The target is the type I-E CRISPR-associated protein Cse2/CasB from an unclassified Solwaraspora, possibly just one domain of it, and the starting design is a 65-residue minibinder.

Target sequence: MSQTNTPARAAIRRRRPFGDDVAKDVAKLQSAFINDAPAAIATLARLRAAAGTLAGSRLDILGVTAVPTEFLPRRLADDPEPVEHARHAALTLYAVHQQSAHDRGMHRDGYGFGQAIALLAAQSPSKDAVRRRFVAMGTAATFTEALHHCRGLVRLLRDKRIALDYGLLADDLREFQAPSGPDKIRSLWGREYHRTTDTTTTTGTDADADTTDSDSPKDQP

Starting design: GEVVFAKPIPARGLSKEEAREKYLEMIKERMEKKTGLKFDENFAVEIVYDDLDDAYVFIIEKKEQ

A model of the two together, with the target as the first chain:
Amino acid sequence: MSQTNTPARAAIRRRRPFGDDVAKDVAKLQSAFINDAPAAIATLARLRAAAGTLAGSRLDILGVTAVPTEFLPRRLADDPEPVEHARHAALTLYAVHQQSAHDRGMHRDGYGFGQAIALLAAQSPSKDAVRRRFVAMGTAATFTEALHHCRGLVRLLRDKRIALDYGLLADDLREFQAPSGPDKIRSLWGREYHRTTDTTTTTGTDADADTTDSDSPKDQP
Amino acid sequence: GEVVFAKPIPARGLSKEEAREKYLEMIKERMEKKTGLKFDENFAVEIVYDDLDDAYVFIIEKKEQ
Repeated sequence: MSQTNTPARAAIRRRRPFGDDVAKDVAKLQSAFINDAPAAIATLARLRAAAGTLAGSRLDILGVTAVPTEFLPRRLADDPEPVEHARHAALTLYAVHQQSAHDRGMHRDGYGFGQAIALLAAQSPSKDAVRRRFVAMGTAATFTEALHHCRGLVRLLRDKRIALDYGLLADDLREFQAPSGPDKIRSLWGREYHRTTDTTTTTGTDADADTTDSDSPKDQP
Repeated sequence: GEVVFAKPIPARGLSKEEAREKYLEMIKERMEKKTGLKFDENFAVEIVYDDLDDAYVFIIEKKEQ
């Protein structure tokens, strides 16, 4: 009983075309900000001021947060589309996350939100507080409530300098708004969380070799 | 317009108008030193409050022609 079974490794998630578009723009902002471009500093400041708001509420960022027409329906409703809310949220949350991190990008391809939160919990003295906010986000009754909790978690990720894929987050926030979306996203983030936690625990218990396993065919196994 | 300078300043309990009054001339001087440009009527200053860091971000842009 010296160690636990290793679950399957988390697969690398692939962004959808919408998430790819968001990640591309985030990567451009990131590169410019790390190089101290004044336009990027100003853009990120304006985006940070809009964190917690919904799409269309801030004129100073409409150009930056506009969704390419290929992701919009032919007939636009009066209210913003789910993709518009998702892009607005992803960009404003990215701006919160990247604040004060001039030597490292906080956008990292392939790092899902549940994976980032698991890393945060592992580094936090209050694992339960992190888990409670993560659960609150996943059980939020409205998109606005979910964003409130997401912003709180992103602030914690910033403090620990833990990056995530903002294109994947944009895809997840778009899906969150669909029927049954919150249930699907809770499941997705939970699987990411547990796969990451199990990998960290397995690594920590493999003391005599990086891969020792109590149920290996050493018959000893 | 084109943004030529941007810098956050801690709010320290000041209102936006108090921060403008206290720091605007210093910000103009730093912009001039960094860019070699002279601040004049062709530039605009925007101040954005960042409640996350409790700071005012001073932004200097060229006005549109």

All structures and binding outcomes here are computed predictions, not measurements.

The binder lays its strands against a mostly helical site. Its Val3 covers target Pro38, Ala39 and Ala42, while its Ala6, Val57 and Ile59 rest on target Ile41, Ala45 and Ala42, respectively. Binder Glu46 and Glu61 form salt bridges with target Arg46, and binder Asp50 with target Arg48. In a binder loop, Leu52 lies against target Val96 and Arg155, and Asp53 reaches target Gln99 and Arg158.

Every mutation is made in the binder, on the best design so far, called the baseline.

## Design 1: positions 5, 52 and 61

The mutations are phenylalanine 5 to lysine, leucine 52 to valine and glutamate 61 to threonine. The old residues respectively graze target Pro38, touch Val96 and Arg155, and pair with Arg46.

Together they are expected to lower affinity, so the baseline stays. No reliable pose emerges, and no single mutation can be blamed.

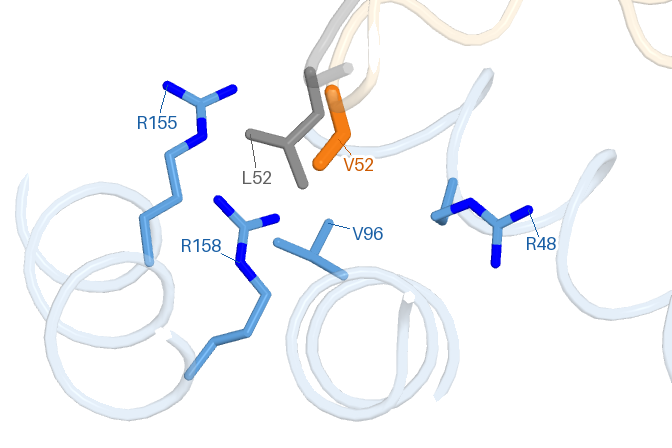
Leucine 52 to valine near target Arg48, Val96, Arg155 and Arg158, with the old side chain gray, the new one orange and target residues blue. The close-ups each come from a single predicted structure, whose polar contacts are dashed; the text goes by what most predictions agree on, which may be fewer bonds.

## Design 2: position 52

Leucine 52 to glutamate replaces the hydrophobic loop residue lying against target Val96 and Arg155.

It would seem that this leaves predicted affinity much higher, and it becomes the baseline. Glu52 touches target Val96 and Arg48 and forms salt bridges with Arg151, Arg155 and Arg158. Binder Asp51 also gains a bridge to Arg151. The carboxylate probably complements a cluster of positive charge that leucine could only lean on.

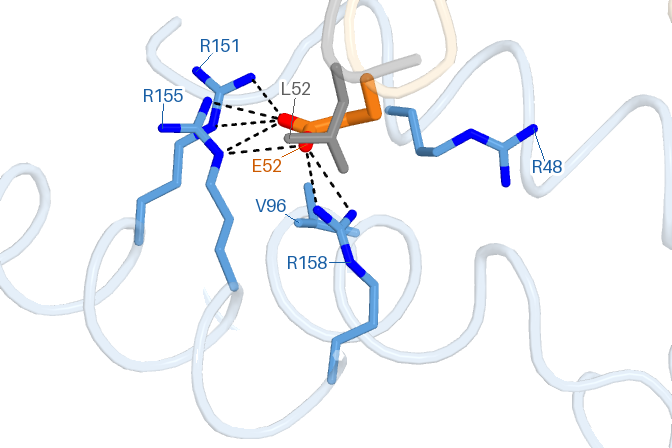
Leucine 52 to glutamate, with target Arg48, Val96, Arg151, Arg155 and Arg158.

## Design 3: positions 10, 58 and 64

This design combines proline 10 to lysine, phenylalanine 58 to tryptophan and glutamate 64 to proline. None of the old residues keeps steady contact with the target.

The combination makes for a better predicted binder, and all three mutations carry forward. The new residues have no steady contacts either, so the interface does not explain the gain, and their individual shares are unknown.

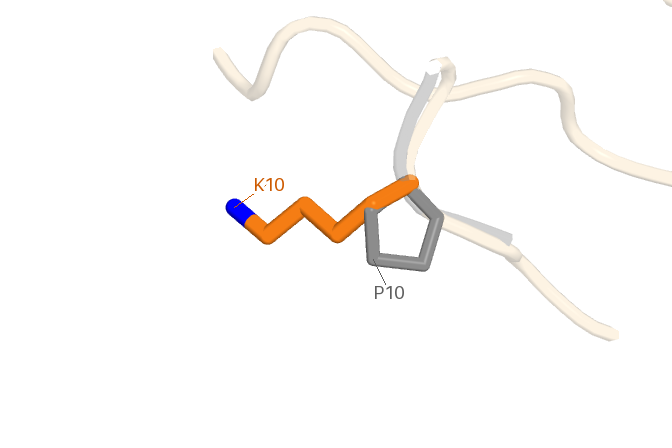
Proline 10 to lysine, with no target residue close enough to draw.

## Design 4: positions 3, 49 and 61

The mutations are valine 3 to leucine, tyrosine 49 to phenylalanine and glutamate 61 to tyrosine. Val3 covers target Pro38, Ala39 and Ala42, Tyr49 brushes target Ala49, and Glu61 pairs with target Arg46.

Under these mutations, modelled binding is much worse, and they are dropped. The binder finds no dependable pose. Larger side chains at 3 and 61 may crowd the interface, but the causes cannot be separated.

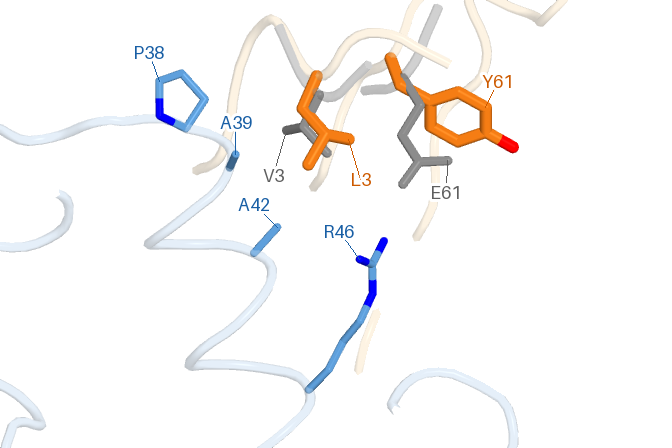
Valine 3 to leucine and glutamate 61 to tyrosine, with target Pro38, Ala39, Ala42 and Arg46.

## Design 5: position 55

Alanine 55 to serine adds a hydroxyl at a third-strand position with no lasting target contact.

The variant is predicted to associate more readily and becomes the baseline. Ser55 also has no lasting contact, but binder Asp50 gains a hydrogen bond to target Gln99. The benefit may be indirect, through the positioning of the nearby loop.

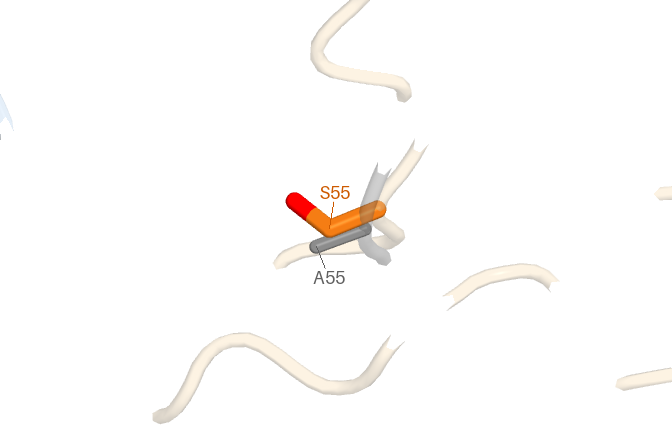
Alanine 55 to serine, with no target residue near enough to show.

## Design 6: position 53

Aspartate 53 to histidine changes the loop residue that hydrogen-bonds to target Gln99.

Swapping in histidine is expected to leave a much weaker binder, so Asp53 stays. His53 hydrogen-bonds to target Gln99 and Ser100, and binder Glu52 settles against Arg155. However, Glu52 loses target Val96, and binder Asp50 no longer packs against Arg48. The ring may shift the loop, while also removing negative charge from an arginine-rich site.

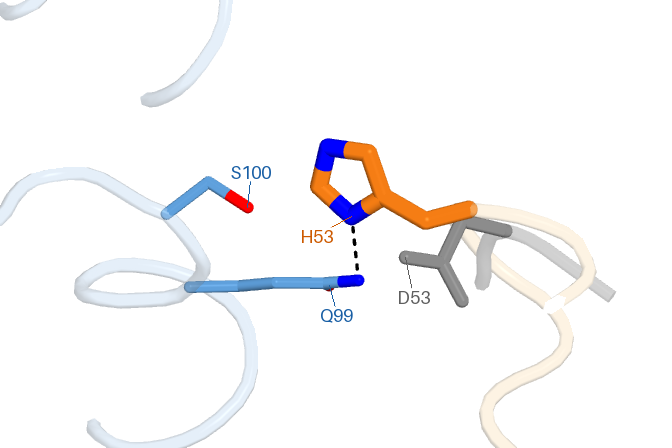
Aspartate 53 to histidine, with target Gln99 and Ser100.

## Design 7: position 59

Isoleucine 59 to phenylalanine enlarges a third-strand side chain resting on target Ala42.

This is expected to lower affinity sharply and is not kept. Phe59 still touches Ala42, but binder Asp53 loses its bond to target Gln99, and binder Glu46 moves away from target Asp60. Such distant changes suggest that the ring alters how the whole sheet sits on the helix.

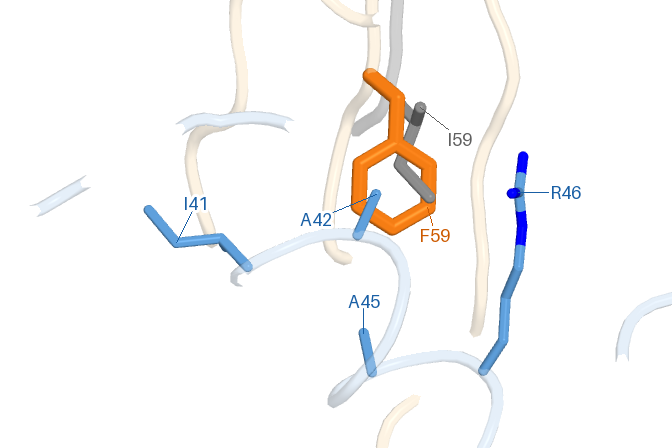
Isoleucine 59 to phenylalanine, with target Ile41, Ala42, Ala45 and Arg46.

## Design 8: position 50

Aspartate 50 to tryptophan replaces a residue that packs and forms a salt bridge with target Arg48 and hydrogen-bonds to Gln99.

It would seem that predicted affinity ends up far lower, and Asp50 stays. Trp50 lies against both partners without either polar interaction. Binder Glu52 loses target Val96 and Gln99, and binder Asp53 loses its hydrogen bond. The bulky ring probably displaces the loop as well as forfeiting the charge pair.

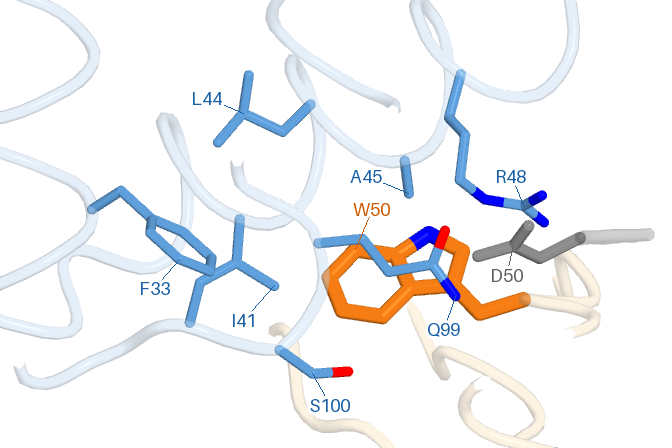
Aspartate 50 to tryptophan, with target residues including Ile41, Ala45, Arg48 and Gln99.

## Design 9: positions 52, 53 and 61

The mutations are glutamate 52 to lysine, aspartate 53 to asparagine and glutamate 61 to histidine. The old residues engage the target's arginine cluster, Gln99 and Arg46, respectively.

The set makes for a much worse predicted binder and is discarded. No trustworthy pose remains. Removing acids and adding a lysine plausibly spoils the charge match, though no mutation is isolated.

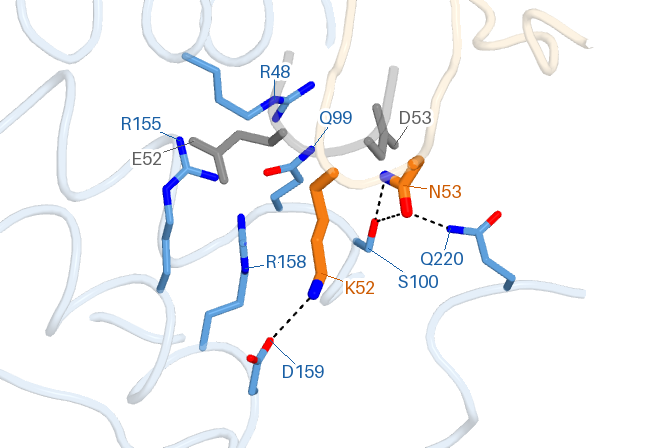
Glutamate 52 to lysine and aspartate 53 to asparagine, with target residues including Arg48, Gln99, Arg155 and Arg158.

## Design 10: position 5

Phenylalanine 5 to arginine changes a first-strand residue that only grazes target Pro38.

With arginine, computed binding is much worse, so Phe5 stays. Arg5 also just grazes Pro38. Binder Ile59 gains contact with target Arg46, while binder Ala6 loses Pro38 and binder Asp53 loses Gln99. The aromatic ring may support the binder's own structure, or the added positive charge may be unwelcome.

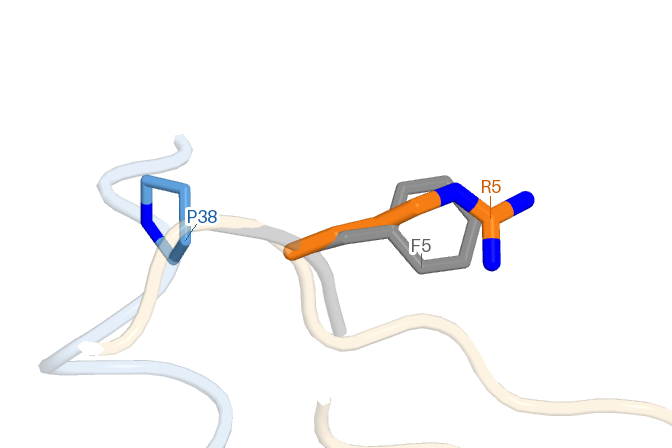
Phenylalanine 5 to arginine, beside target Pro38.

## Design 11: position 61

Glutamate 61 to isoleucine replaces a salt-bridge partner of target Arg46 with a hydrophobic residue.

The variant is predicted to associate about as readily as the baseline, which stands. Ile61 hardly reaches Arg46. The bridge appears dispensable, perhaps because binder Glu46 pairs with the same arginine.

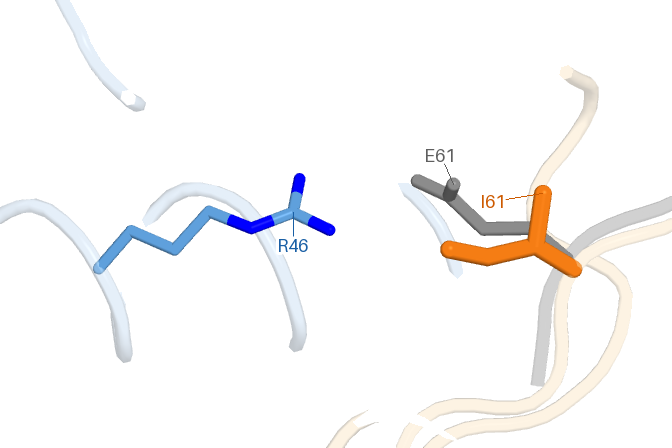
Glutamate 61 to isoleucine, beside target Arg46.

## Design 12: position 53

Aspartate 53 to glutamate lengthens the acid that hydrogen-bonds to target Gln99.

Swapping in glutamate is expected to give a weaker binder, and it is set aside. Glu53 keeps the bond and adds packing against Gln99, so contacts do not explain the loss. Taken with the histidine variant, this suggests the loop prefers a short side chain here.

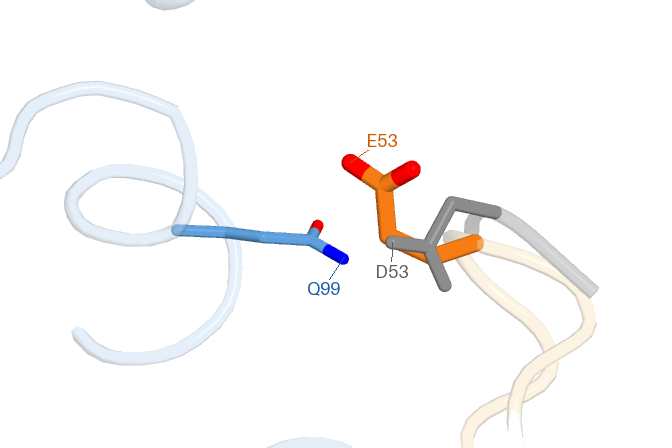
Aspartate 53 to glutamate, beside target Gln99.

## Design 13: position 52

Glutamate 52 to aspartate shortens the acid that touches target Val96 and Gln99 and bridges to Arg151, Arg155 and Arg158.

This is expected to lower affinity, so Glu52 stays. Asp52 still pairs with Arg155 and Arg158 but loses Arg151, Val96 and Gln99, and binder Asp53 also lets go of Gln99. Reach seems to matter alongside charge.

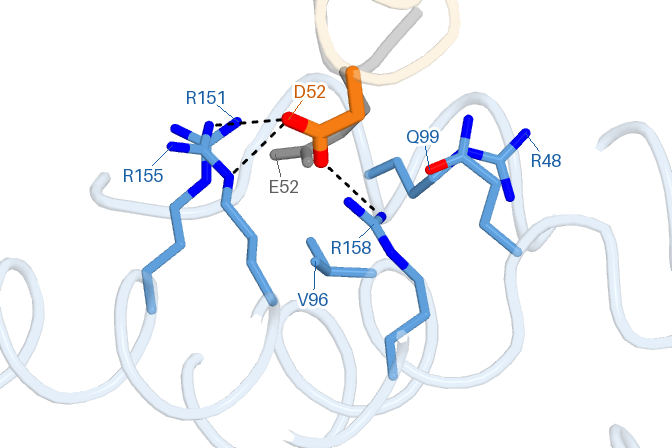
Glutamate 52 to aspartate, with target Val96, Gln99, Arg151, Arg155 and Arg158.

## Design 14: position 48

Valine 48 to aspartate puts an acid on the second strand, where valine packs against target Arg46.

It would seem that modelled affinity falls steeply, and Val48 stays. No convincing pose is found. Despite the nearby arginine, aspartate probably suffers from partial burial, and it is also a poorer strand former than valine.

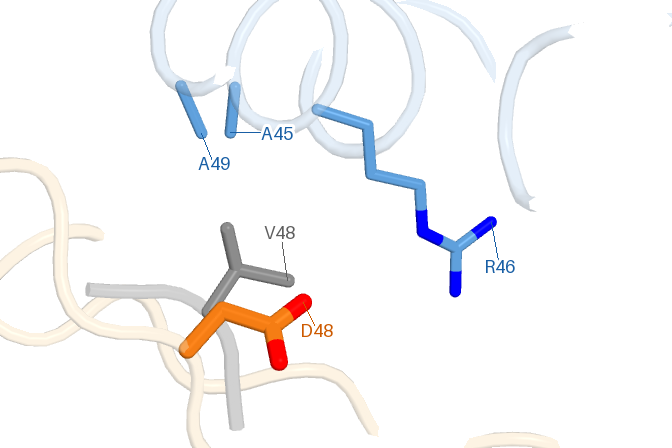
Valine 48 to aspartate, with target Ala45, Arg46 and Ala49.

## Design 15: positions 8, 52 and 64

The mutations are proline 8 to tyrosine, glutamate 52 to isoleucine and proline 64 back to glutamate. Neither proline steadily touches the target, while Glu52 engages its arginine cluster.

These make for a far worse predicted binder, and none is kept. Tyr8 packs against target Ile41 and Arg48, hydrogen-bonding to the latter, and binder Asp53 gains a bond to Ser100. Glu64 makes no steady contact. Ile52 touches target Val96 and Arg158 but cannot form salt bridges, a plausible cause that this combination cannot isolate.

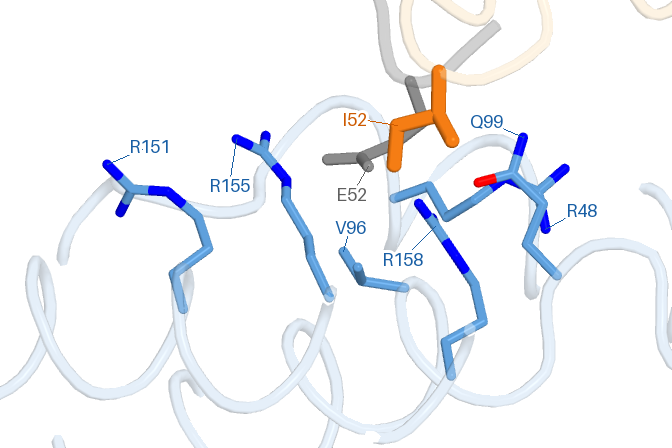
Glutamate 52 to isoleucine, with target Val96, Gln99, Arg151, Arg155 and Arg158.

## Design 16: position 5

Phenylalanine 5 to tyrosine adds a hydroxyl to the ring that skims target Pro38.

Under this mutation, predicted binding is essentially unaffected, and the baseline stands. Tyr5 skims Pro38 just as lightly. Compared with arginine, this suggests that a neutral aromatic side chain suits the position.

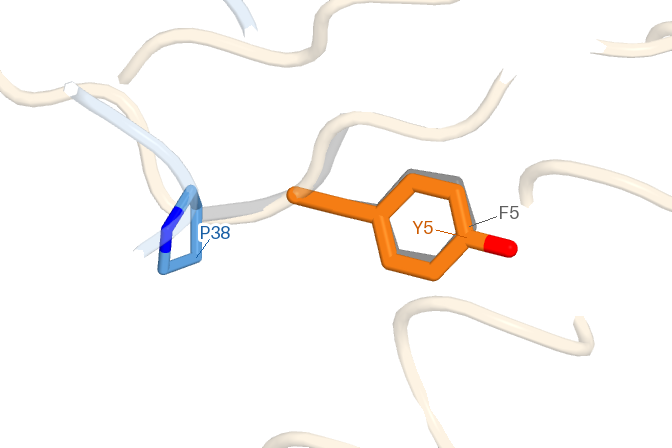
Phenylalanine 5 to tyrosine, beside target Pro38.

## Design 17: position 46

Glutamate 46 to arginine reverses the charge of a residue that pairs with target Arg46 and sits near the like-charged target Asp60.

The variant is predicted to associate less readily, so Glu46 stays. The binder's new arginine scarcely touches target Arg46 and gains no bridge to Asp60. Losing the charge pair apparently outweighs any relief from repulsion.

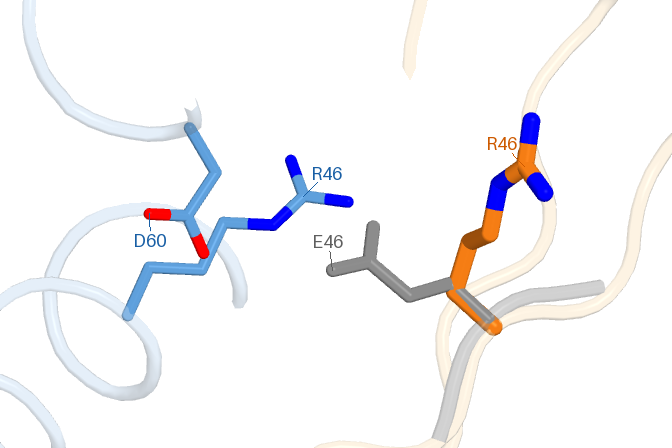
Glutamate 46 to arginine, with target Arg46 and Asp60.

## Design 18: position 52

Glutamate 52 to arginine reverses the charge facing target Arg151, Arg155 and Arg158.

Swapping in arginine is expected to leave a weaker binder, and it is not adopted. Arg52 packs against target Gln99 and the like-charged Arg158, and forms a salt bridge with Asp159. Binder Asp50 loses its packing against target Arg48. The new bridge may only partly offset those given up.

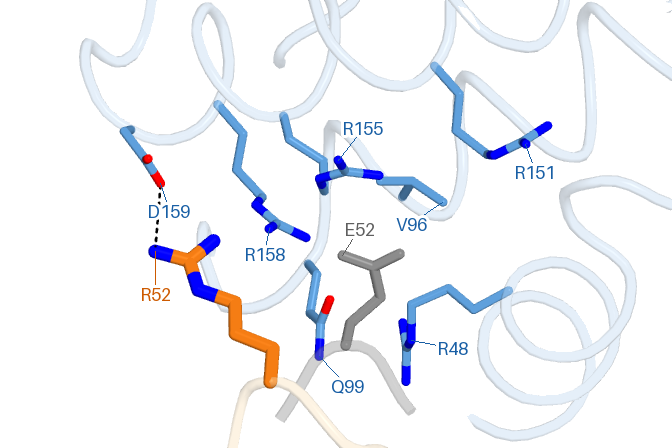
Glutamate 52 to arginine, with target Gln99, Arg151, Arg155, Arg158 and Asp159.

## The best design and what the target wants

Design 5 is the best overall, with a confidently modelled interface and far better predicted binding than the start. It carries Lys10, Glu52, Ser55, Trp58 and Pro64.

Final sequence: GEVVFAKPIKARGLSKEEAREKYLEMIKERMEKKTGLKFDENFAVEIVYDDEDDSYVWIIEKKPQ

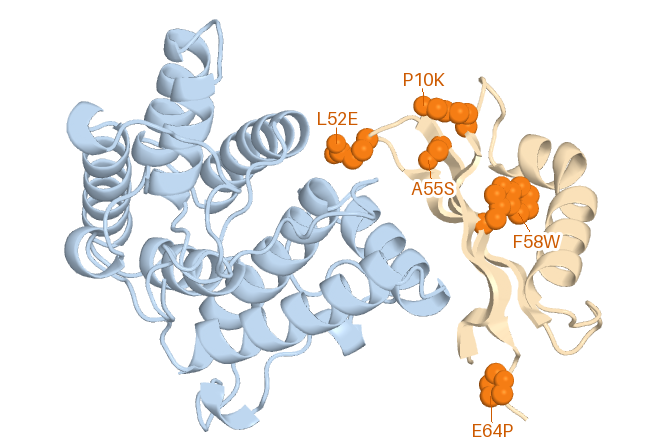
The final complex, with the target pale blue, the binder pale orange and side chains that differ from the start as orange spheres.

The predictions favor an acidic binder loop facing the target's arginines. Position 52 does best with glutamate, long enough to span target Arg151, Arg155 and Arg158 while touching Val96. Around it, binder Asp50 holds target Arg48 and Gln99, Asp51 pairs with Arg151, and Asp53 bonds to Gln99. Binder Glu46 is worth keeping opposite target Arg46, whereas position 61 tolerates isoleucine.

Along the strands, the favored design keeps compact hydrophobic residues, Val3, Ala6, Val48, Val57 and Ile59, against the target helix running from Pro38 to Arg46. Position 5 accepts phenylalanine or tyrosine. Serine 55 appears to help indirectly, as do the mutations at 10, 58 and 64 taken as a group.

The predictions disfavor arginine at binder positions 5, 46 and 52, rings at 50, 53 and 59, an acid at 48, and changing the length of the acids at 52 and 53.